# Substitutions in a minibinder against a VOC family protein

The target is a VOC family protein from a Thorarchaeota archaeon.

Target sequence: MSRVYYFEMPVEDFERAIEFYETVFGWKITRSERPSGPYYSVNTGDDTKPGINGSFFKKEEGWSSVSNVINVDDIDDCITKLQELGGEIVFPKTTINGVGYLAYFKDTEGNTFGMMQNDPEAKSKDGM

Starting binder: GLSKKEIKEVPKRLARKYLPGLPRVHYMAANPSADDIIEVMKKKGFKDIKKLTKKQAIELHAALFERLYNQ

This is the structural model for those sequences.
């Protein structure tokens, strides 16, 4: 079985959203620097409580809703199955070194999800 | 040919066109240089950034994501 384990939330104004969620729900939102620019990780509780963590990303034209990421055991098998059942890969499987593999798909209902296979041994061939 | 500024803008326009509804922080938060884009284009065998198909544009973004997040 594969769970939704992570959310990605579109945000127009990061400082305003941070104040809102920290004040109302006690979330801990941390900025970190990445080669791609600032990244906002969202902690919604510790591991002893039910729930999922997520991230904020900059809202863009045409994107207005939270999206979820499903943690999967075998992303290649999932890709094969979802395509057979009418789903579409909208962002191909990519490697995140030391973390795993990420892809995005559209389901039969028009919803977009991410899926991530954890693999601490993952290593990109592009770095060759 | 396109200037470096123009090269940097084409992937952004293609992402808006072909990747609506995806978390842009994972694709477009990568701020690739024109040189990064040119190198990935060469590795993928894509000859003209203005003539990329939808599939090729998505592959370009995935390769840029992978390149920049793994540096």
């Amino acid at each position: 079985m594969s769970r939704v384990y992570y959310f990605e939330m579109p945000v127009e104004d990061f400082e305003r959203a941070i104040e809102f969620y920290e004040t109302v729900f006690g979330w801990k939102i941390t900025r970190s620097e990445r080669p791609s620019g600032p990244y906002y990780s969202v902690n919604t509780g510790d591991d002893t409580k039910p729930g999922i963590n997520g991230s904020f990303f900059k809202k863009e034209e045409g994107w207005s809703s939270v999206s979820n990421v499903i943690n999967v055991d075998d992303i290649d098998d999932c890709i094969t199955k979802l395509q057979e059942l009418g789903g579409e890969i909208v962002f191909p499987k990519t490697t995140i070194n030391g973390v795993g593999y990420l892809a995005y798909f559209k389901d039969t209902e028009g919803n977009t999800f991410g899926m991530m296979q954890n693999d601490p041994e993952a290593k990109s061939k592009d770095g060759m | 040919g396109l200037s470096k500024k123009e090269i940097k803008e084409v992937p952004k326009r293609l992402a808006r066109k072909y990747l609506p509804g995806l978390p842009r922080v994972h694709y477009m938060a990568a701020n690739p240089s024109a040189d990064d884009i040119i190198e990935v284009m060469k590795k993928k065998g894509f000859k003209d950034i203005k003539k990329l198909t939808k599939k090729q544009a998505i592959e370009l973004h995935a390769a840029l994501f992978e390149r920049l997040y793994n540096q």

All structures here are computer models, and every effect on binding is predicted from them, not measured.

## Helix 4 and the start of helix 2

The first mutant changes binder Glu66 to Pro. The glutamate, in helix 4, touches target Thr94, Thr95 and Ser124 and hydrogen-bonds to the Thr95 backbone. Against the starting design, our initial template, Pro likely loses heavily on binding. No reliable pose emerges, perhaps because proline disrupts the helix. The template stays until a mutant beats it.

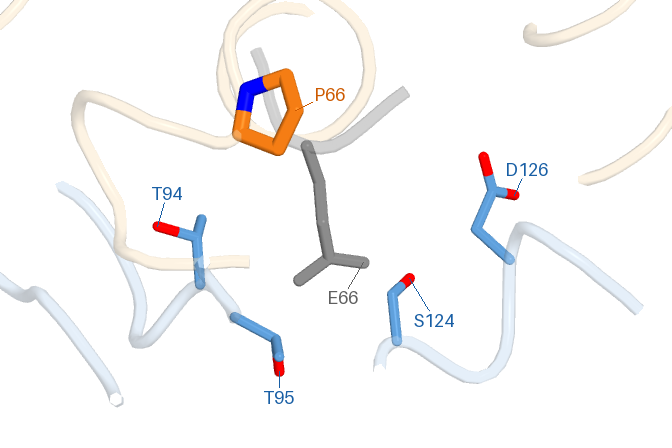
Glu66 to Pro, overlaid on the template's pose near target Thr94, Thr95 and Ser124, with the old side chain gray, the new orange and the target blue. The close-ups each come from a single predicted structure, whose polar contacts are dashed; the text follows the consensus of the predictions, so the two can differ.

Next is binder Arg24 to Met, in helix 2, where the arginine lies against target Glu60. The substitution leaves predicted binding about the same. Met touches target Trp63 instead, apparently an even trade.

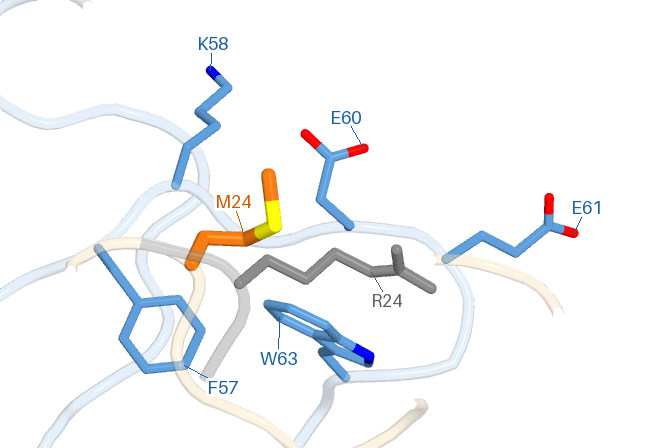
Arg24 to Met beside target Glu60 and Trp63.

Binder Ala62 to Tyr comes with Asn70 to Tyr. Ala62 rests on target Phe91 and Pro92, while Asn70 hydrogen-bonds to the backbone of target Thr95 and Asn97. For predicted binding, the pair is harmful. The mutant's placement is uncertain, and either large ring could be crowding helix 4 away.

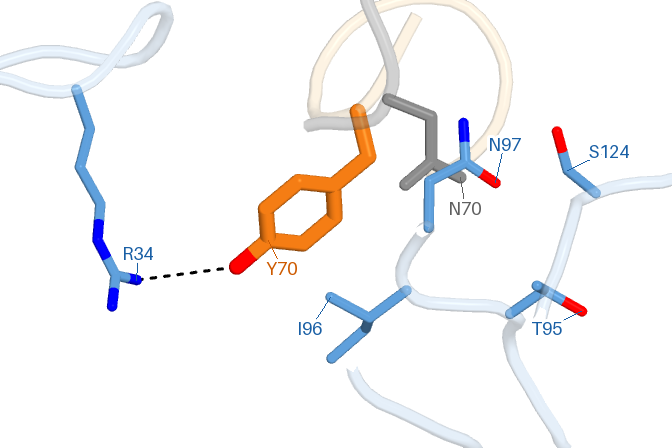
Asn70 to Tyr near target Thr95, Ile96 and Asn97.

Binder His61 to Leu is paired with Glu66 to Lys. His61 only grazes target Phe91, and Glu66 holds the target's Thr95 backbone. This mutant likely wins on binding and becomes the template. Leu61 remains peripheral, while Lys66 touches target Thr94 and hydrogen-bonds to the Met128 backbone. The binder shifts, giving its Arg24 a salt bridge to target Glu8 and a hydrogen bond to Tyr39. That rearrangement may explain the gain, which neither substitution can claim alone.

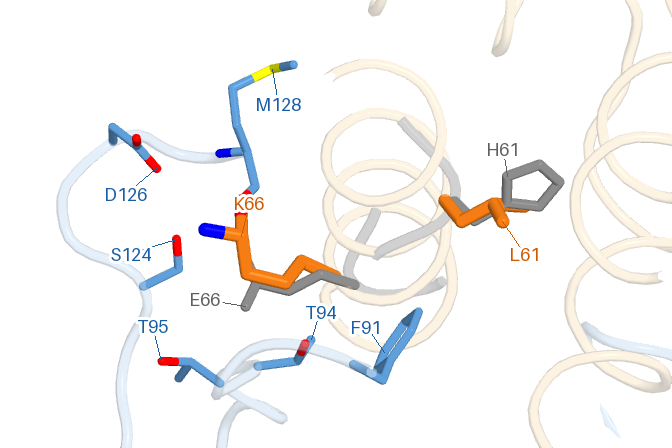
His61 to Leu and Glu66 to Lys, with target Phe91, Thr94 and Met128.

## The loop and helix 2

The next mutant combines binder Leu22 to Ser and Leu61 to Met. Leu22, in the loop before helix 2, covers target Tyr104 and Thr112, while Leu61 skims Phe91. Together the changes are predicted to impair binding. Ser22 keeps the Tyr104 contact and hydrogen-bonds to target Glu8, and Met61 stays marginal. Reduced nonpolar coverage at 22 is a plausible cost.

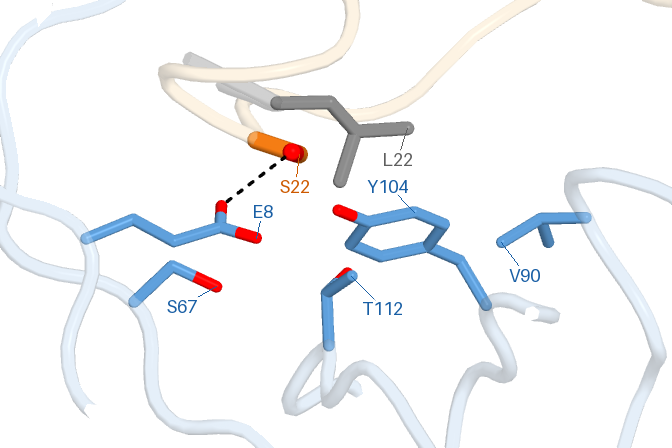
Leu22 to Ser near target Glu8, Tyr104 and Thr112.

Binder Pro23 to Leu alters the start of helix 2, where the proline contacts target Glu8, Pro10 and Phe57. For binding in this template, the substitution is predicted to be very harmful. The model yields no dependable pose, so contacts cannot explain why.

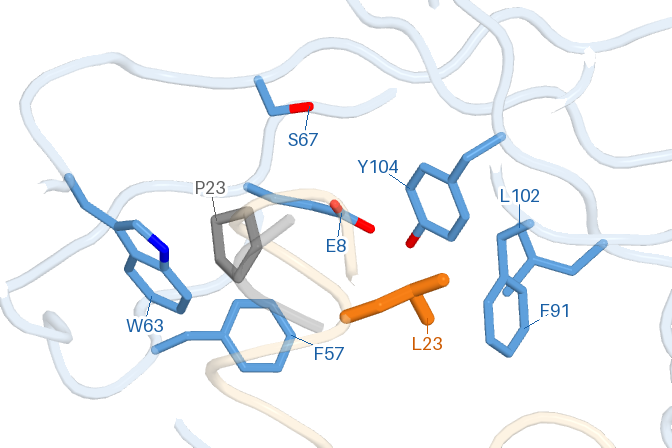
Pro23 to Leu, overlaid on the template's pose near target Glu8, Phe57 and Trp63.

Binder Arg24 to Trp accompanies Phe65 to Ser. Arg24 engages target Glu8, Tyr39 and Phe57, and Phe65 leans on target Phe91. Against the template, the pair likely loses on binding. Trp24 lies against target Phe57, Leu102 and Tyr104 but forms no salt bridge, and Ser65 scarcely reaches Phe91. Either loss could be responsible.

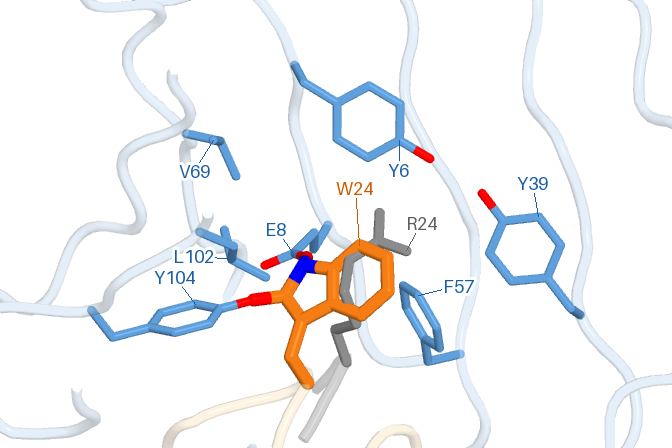
Arg24 to Trp among target Glu8, Phe57, Leu102 and Tyr104.

Farther along helix 2 comes binder Tyr27 to Gln. The tyrosine touches target Ser36, Tyr39 and Phe57 and hydrogen-bonds to the backbone of Gly37 and Pro38. Swapped into the template, Gln boosts predicted binding and is carried forward. It hydrogen-bonds to the target backbone at Ser36, Pro38 and Lys58 while still touching Phe57. Binder Tyr69 and Gln71 also reach target Ser36 and Pro35, respectively. A slender amide that both donates and accepts hydrogen bonds probably suits this exposed backbone better than a ring.

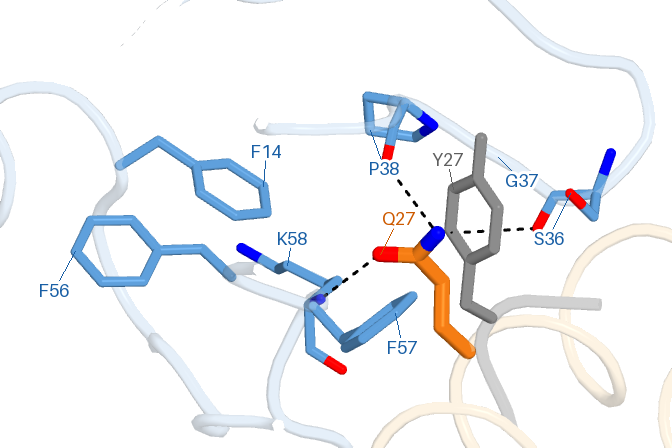
Tyr27 to Gln beside target Ser36, Pro38, Phe57 and Lys58.

## Across the two binding helices

Binder Leu19 to Val is tested with Tyr69 to Leu. Leu19, in the loop, sits on target Val90 and Phe91, while Tyr69 spans target Ser36 and Ile96. For modelled binding, the combination is very damaging. Val19 hardly reaches its partners and Leu69 keeps only Ile96, suggesting that one or both side chains are too short.

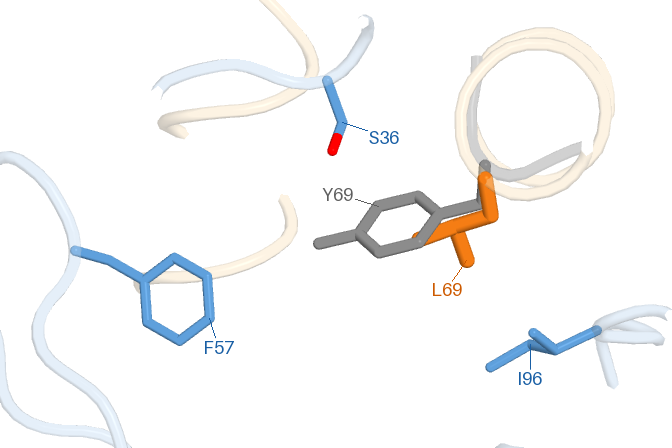
Tyr69 to Leu near target Ser36 and Ile96.

Binder Pro23 to Leu returns, now with Lys66 to Glu. Here Pro23 touches target Glu8, Met9, Pro10 and Phe57, and Lys66 touches Thr94. The pair likely wins on binding, and both enter the template. Leu23 nestles against target Pro10, Phe57 and Trp63, a good chemical match. Glu66 recovers its bond to the target's Thr95 backbone, and binder Arg24 gains one to target Tyr104. Since Leu23 fared badly before, its value seems to depend on Glu66, the intervening Gln27, or both.

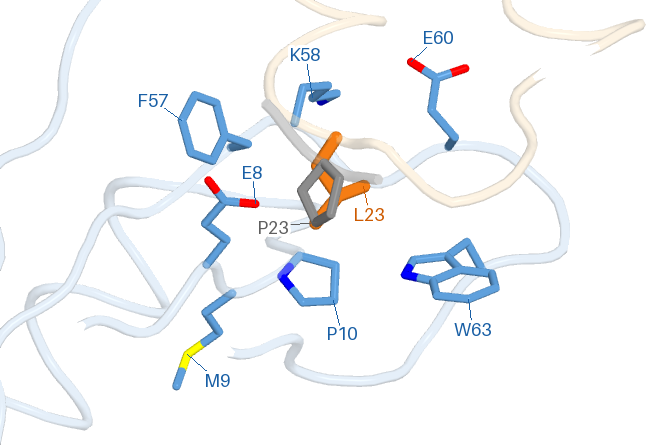
Pro23 to Leu beside target Pro10, Phe57 and Trp63.

Binder Arg24 to Glu reverses the charge of a residue that pairs with target Glu8, touches Phe57 and hydrogen-bonds to Tyr104. The change is predicted to impair binding severely. Glu24 keeps the Phe57 contact but sits close to Glu8, so repulsion probably replaces attraction.

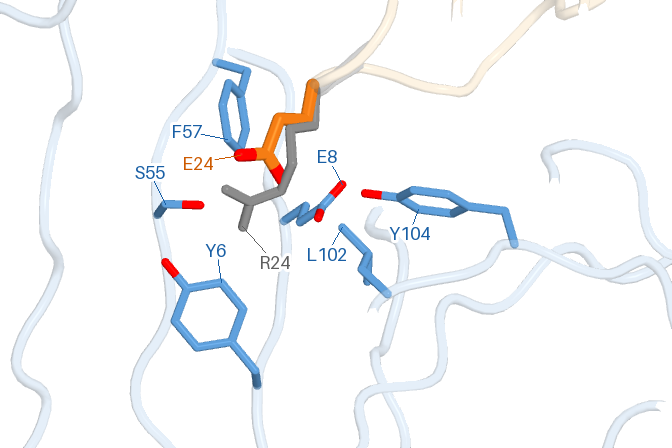
Arg24 to Glu near target Glu8, Phe57 and Tyr104.

Binder Arg24 to Lys, at that same Glu8 site, comes with Asn70 to Tyr, which replaces the partner of the target's Thr95 and Asn97 backbone. For predicted binding, this is harmful. Lys24 preserves the salt bridge but not the Tyr104 bond, and Tyr70 makes only glancing contact. Lost hydrogen bonds at either site could account for it.

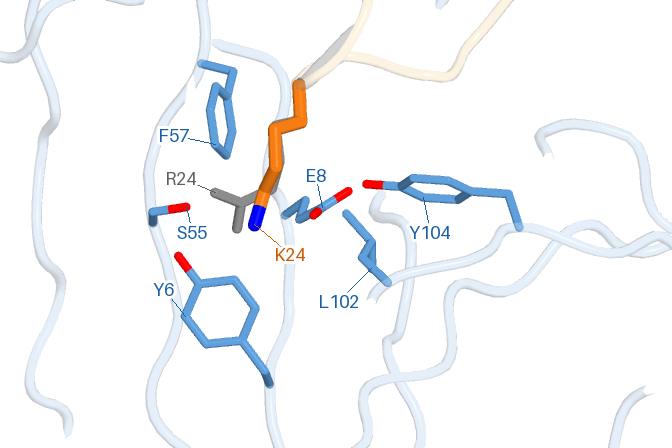
Arg24 to Lys near target Glu8, Phe57 and Tyr104.

Binder Leu23 to Glu is combined with Glu66 to Val. Leu23 contacts target Pro10, Phe57 and Trp63, and Glu66 meets target Thr94 and Thr95. Against the template, this mutant likely loses by a wide margin. Glu23 hydrogen-bonds to the target's Glu60 backbone but leaves Phe57, while Val66 gives up Thr95 for target Gly127 and Met128. A charge on a nonpolar patch may hurt, as may valine's poor fit to helices.

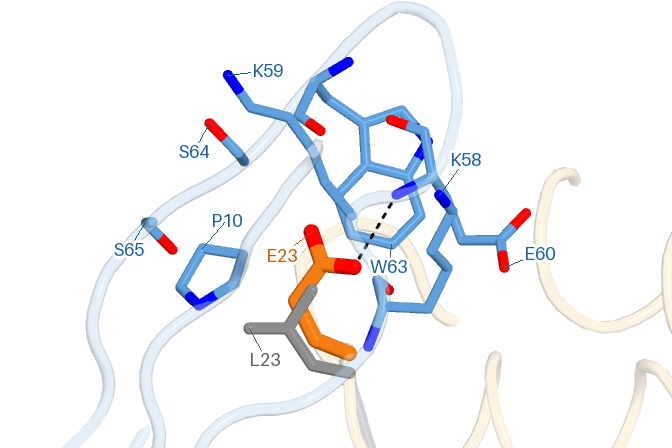
Leu23 to Glu near target Pro10, Glu60 and Trp63.

In helix 4, binder Leu61 to Pro joins Phe65 to Leu. Leu61 brushes target Phe91, whereas Phe65 sits among Phe91, Thr94, Ile96 and Leu102. The pair sharply weakens predicted binding. No trustworthy pose results, and a proline-distorted helix could mask any effect of the smaller residue at 65.

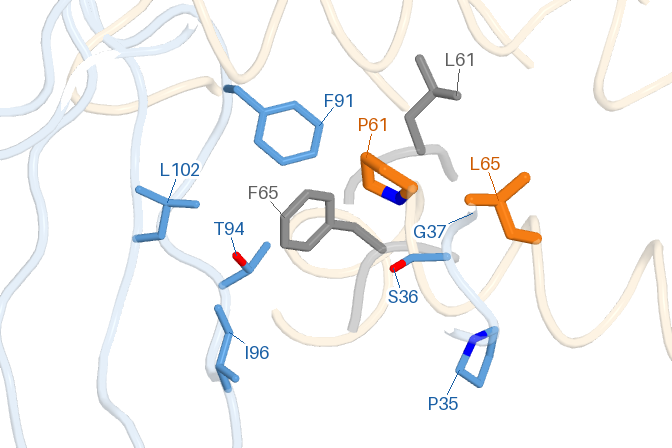
Leu61 to Pro and Phe65 to Leu, overlaid on the template's pose near target Phe91, Ile96 and Leu102.

Binder Arg24 to Val replaces the side chain linking target Glu8, Phe57 and Tyr104. For binding, it is predicted to be very harmful. Val24 touches target Phe91 and Tyr104 without the polar bonds, and binder Leu23 and Gln27 also lose contacts. Arginine now appears to anchor helix 2, a role it presumably lacked when Met was tolerated, before the salt bridge formed.

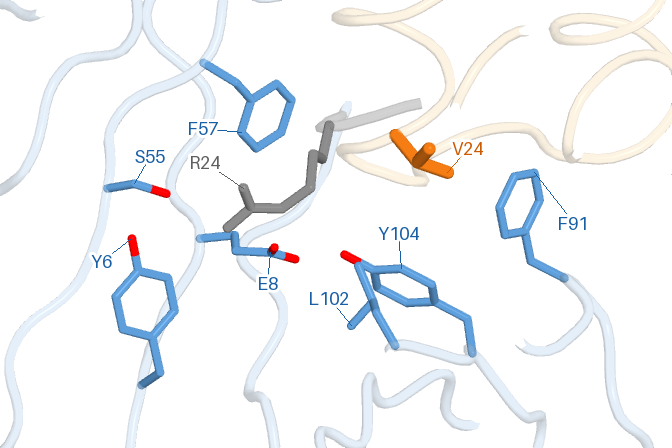
Arg24 to Val among target Glu8, Phe91 and Tyr104.

Binder Leu22 to Asn comes with Gln27 to Asn. Leu22 covers target Val90, Phe91 and Tyr104, while Gln27 touches Gly37 and Phe57 and bonds to the Pro38 backbone. Against the template, the pair likely loses badly. The binder moves: Asn22 meets target Ser67, Asn27 just grazes Phe91, and binder Leu23 leaves its patch. Added polarity at 22 or shorter reach at 27 could be the cause.

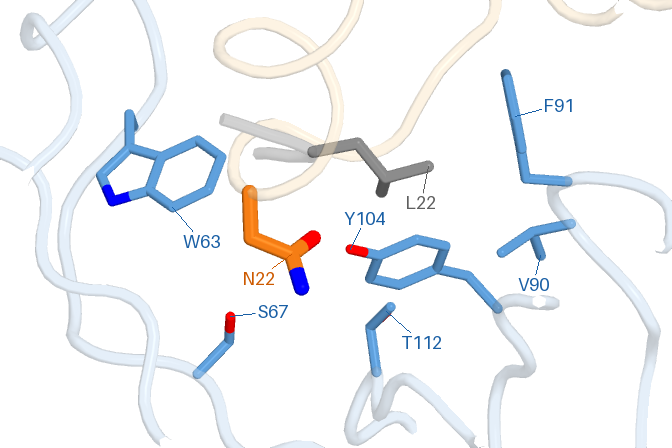
Leu22 to Asn near target Ser67, Val90, Phe91 and Tyr104.

## The interface as a whole

The best design carries Pro23 to Leu, Tyr27 to Gln and His61 to Leu, with Glu66 restored. Its modelled interface is confident, and it is predicted to bind far better than the start.

Final binder: GLSKKEIKEVPKRLARKYLPGLLRVHQMAANPSADDIIEVMKKKGFKDIKKLTKKQAIELLAALFERLYNQ

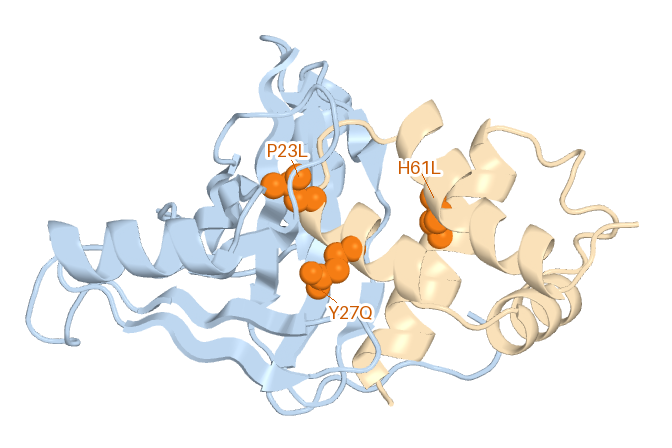
The final complex, with the target pale blue, the binder pale orange and side chains differing from the start as orange spheres.

The predictions favor Arg at binder position 24, pairing with target Glu8 and hydrogen-bonding to Tyr104, and Gln at 27, reaching the target backbone around Pro38. These two have the clearest evidence from single substitutions.

Support for the rest comes largely from paired changes. The models prefer leucines at binder 19 and 22 over the target's Phe91 region, and Leu23 against target Pro10, Phe57 and Trp63, though only in the later template. On helix 4, they favor small Ala62, aromatic Phe65 and Tyr69 near target Ile96, and polar Glu66 and Asn70 along the target's Thr95 to Asn97 backbone.

The predictions argue against proline within helix 4, an acidic or short nonpolar residue at 24, polar replacements at 22 and 23, and tyrosine at 70. A substitution is worth retesting once the template changes, because its predicted effect can reverse.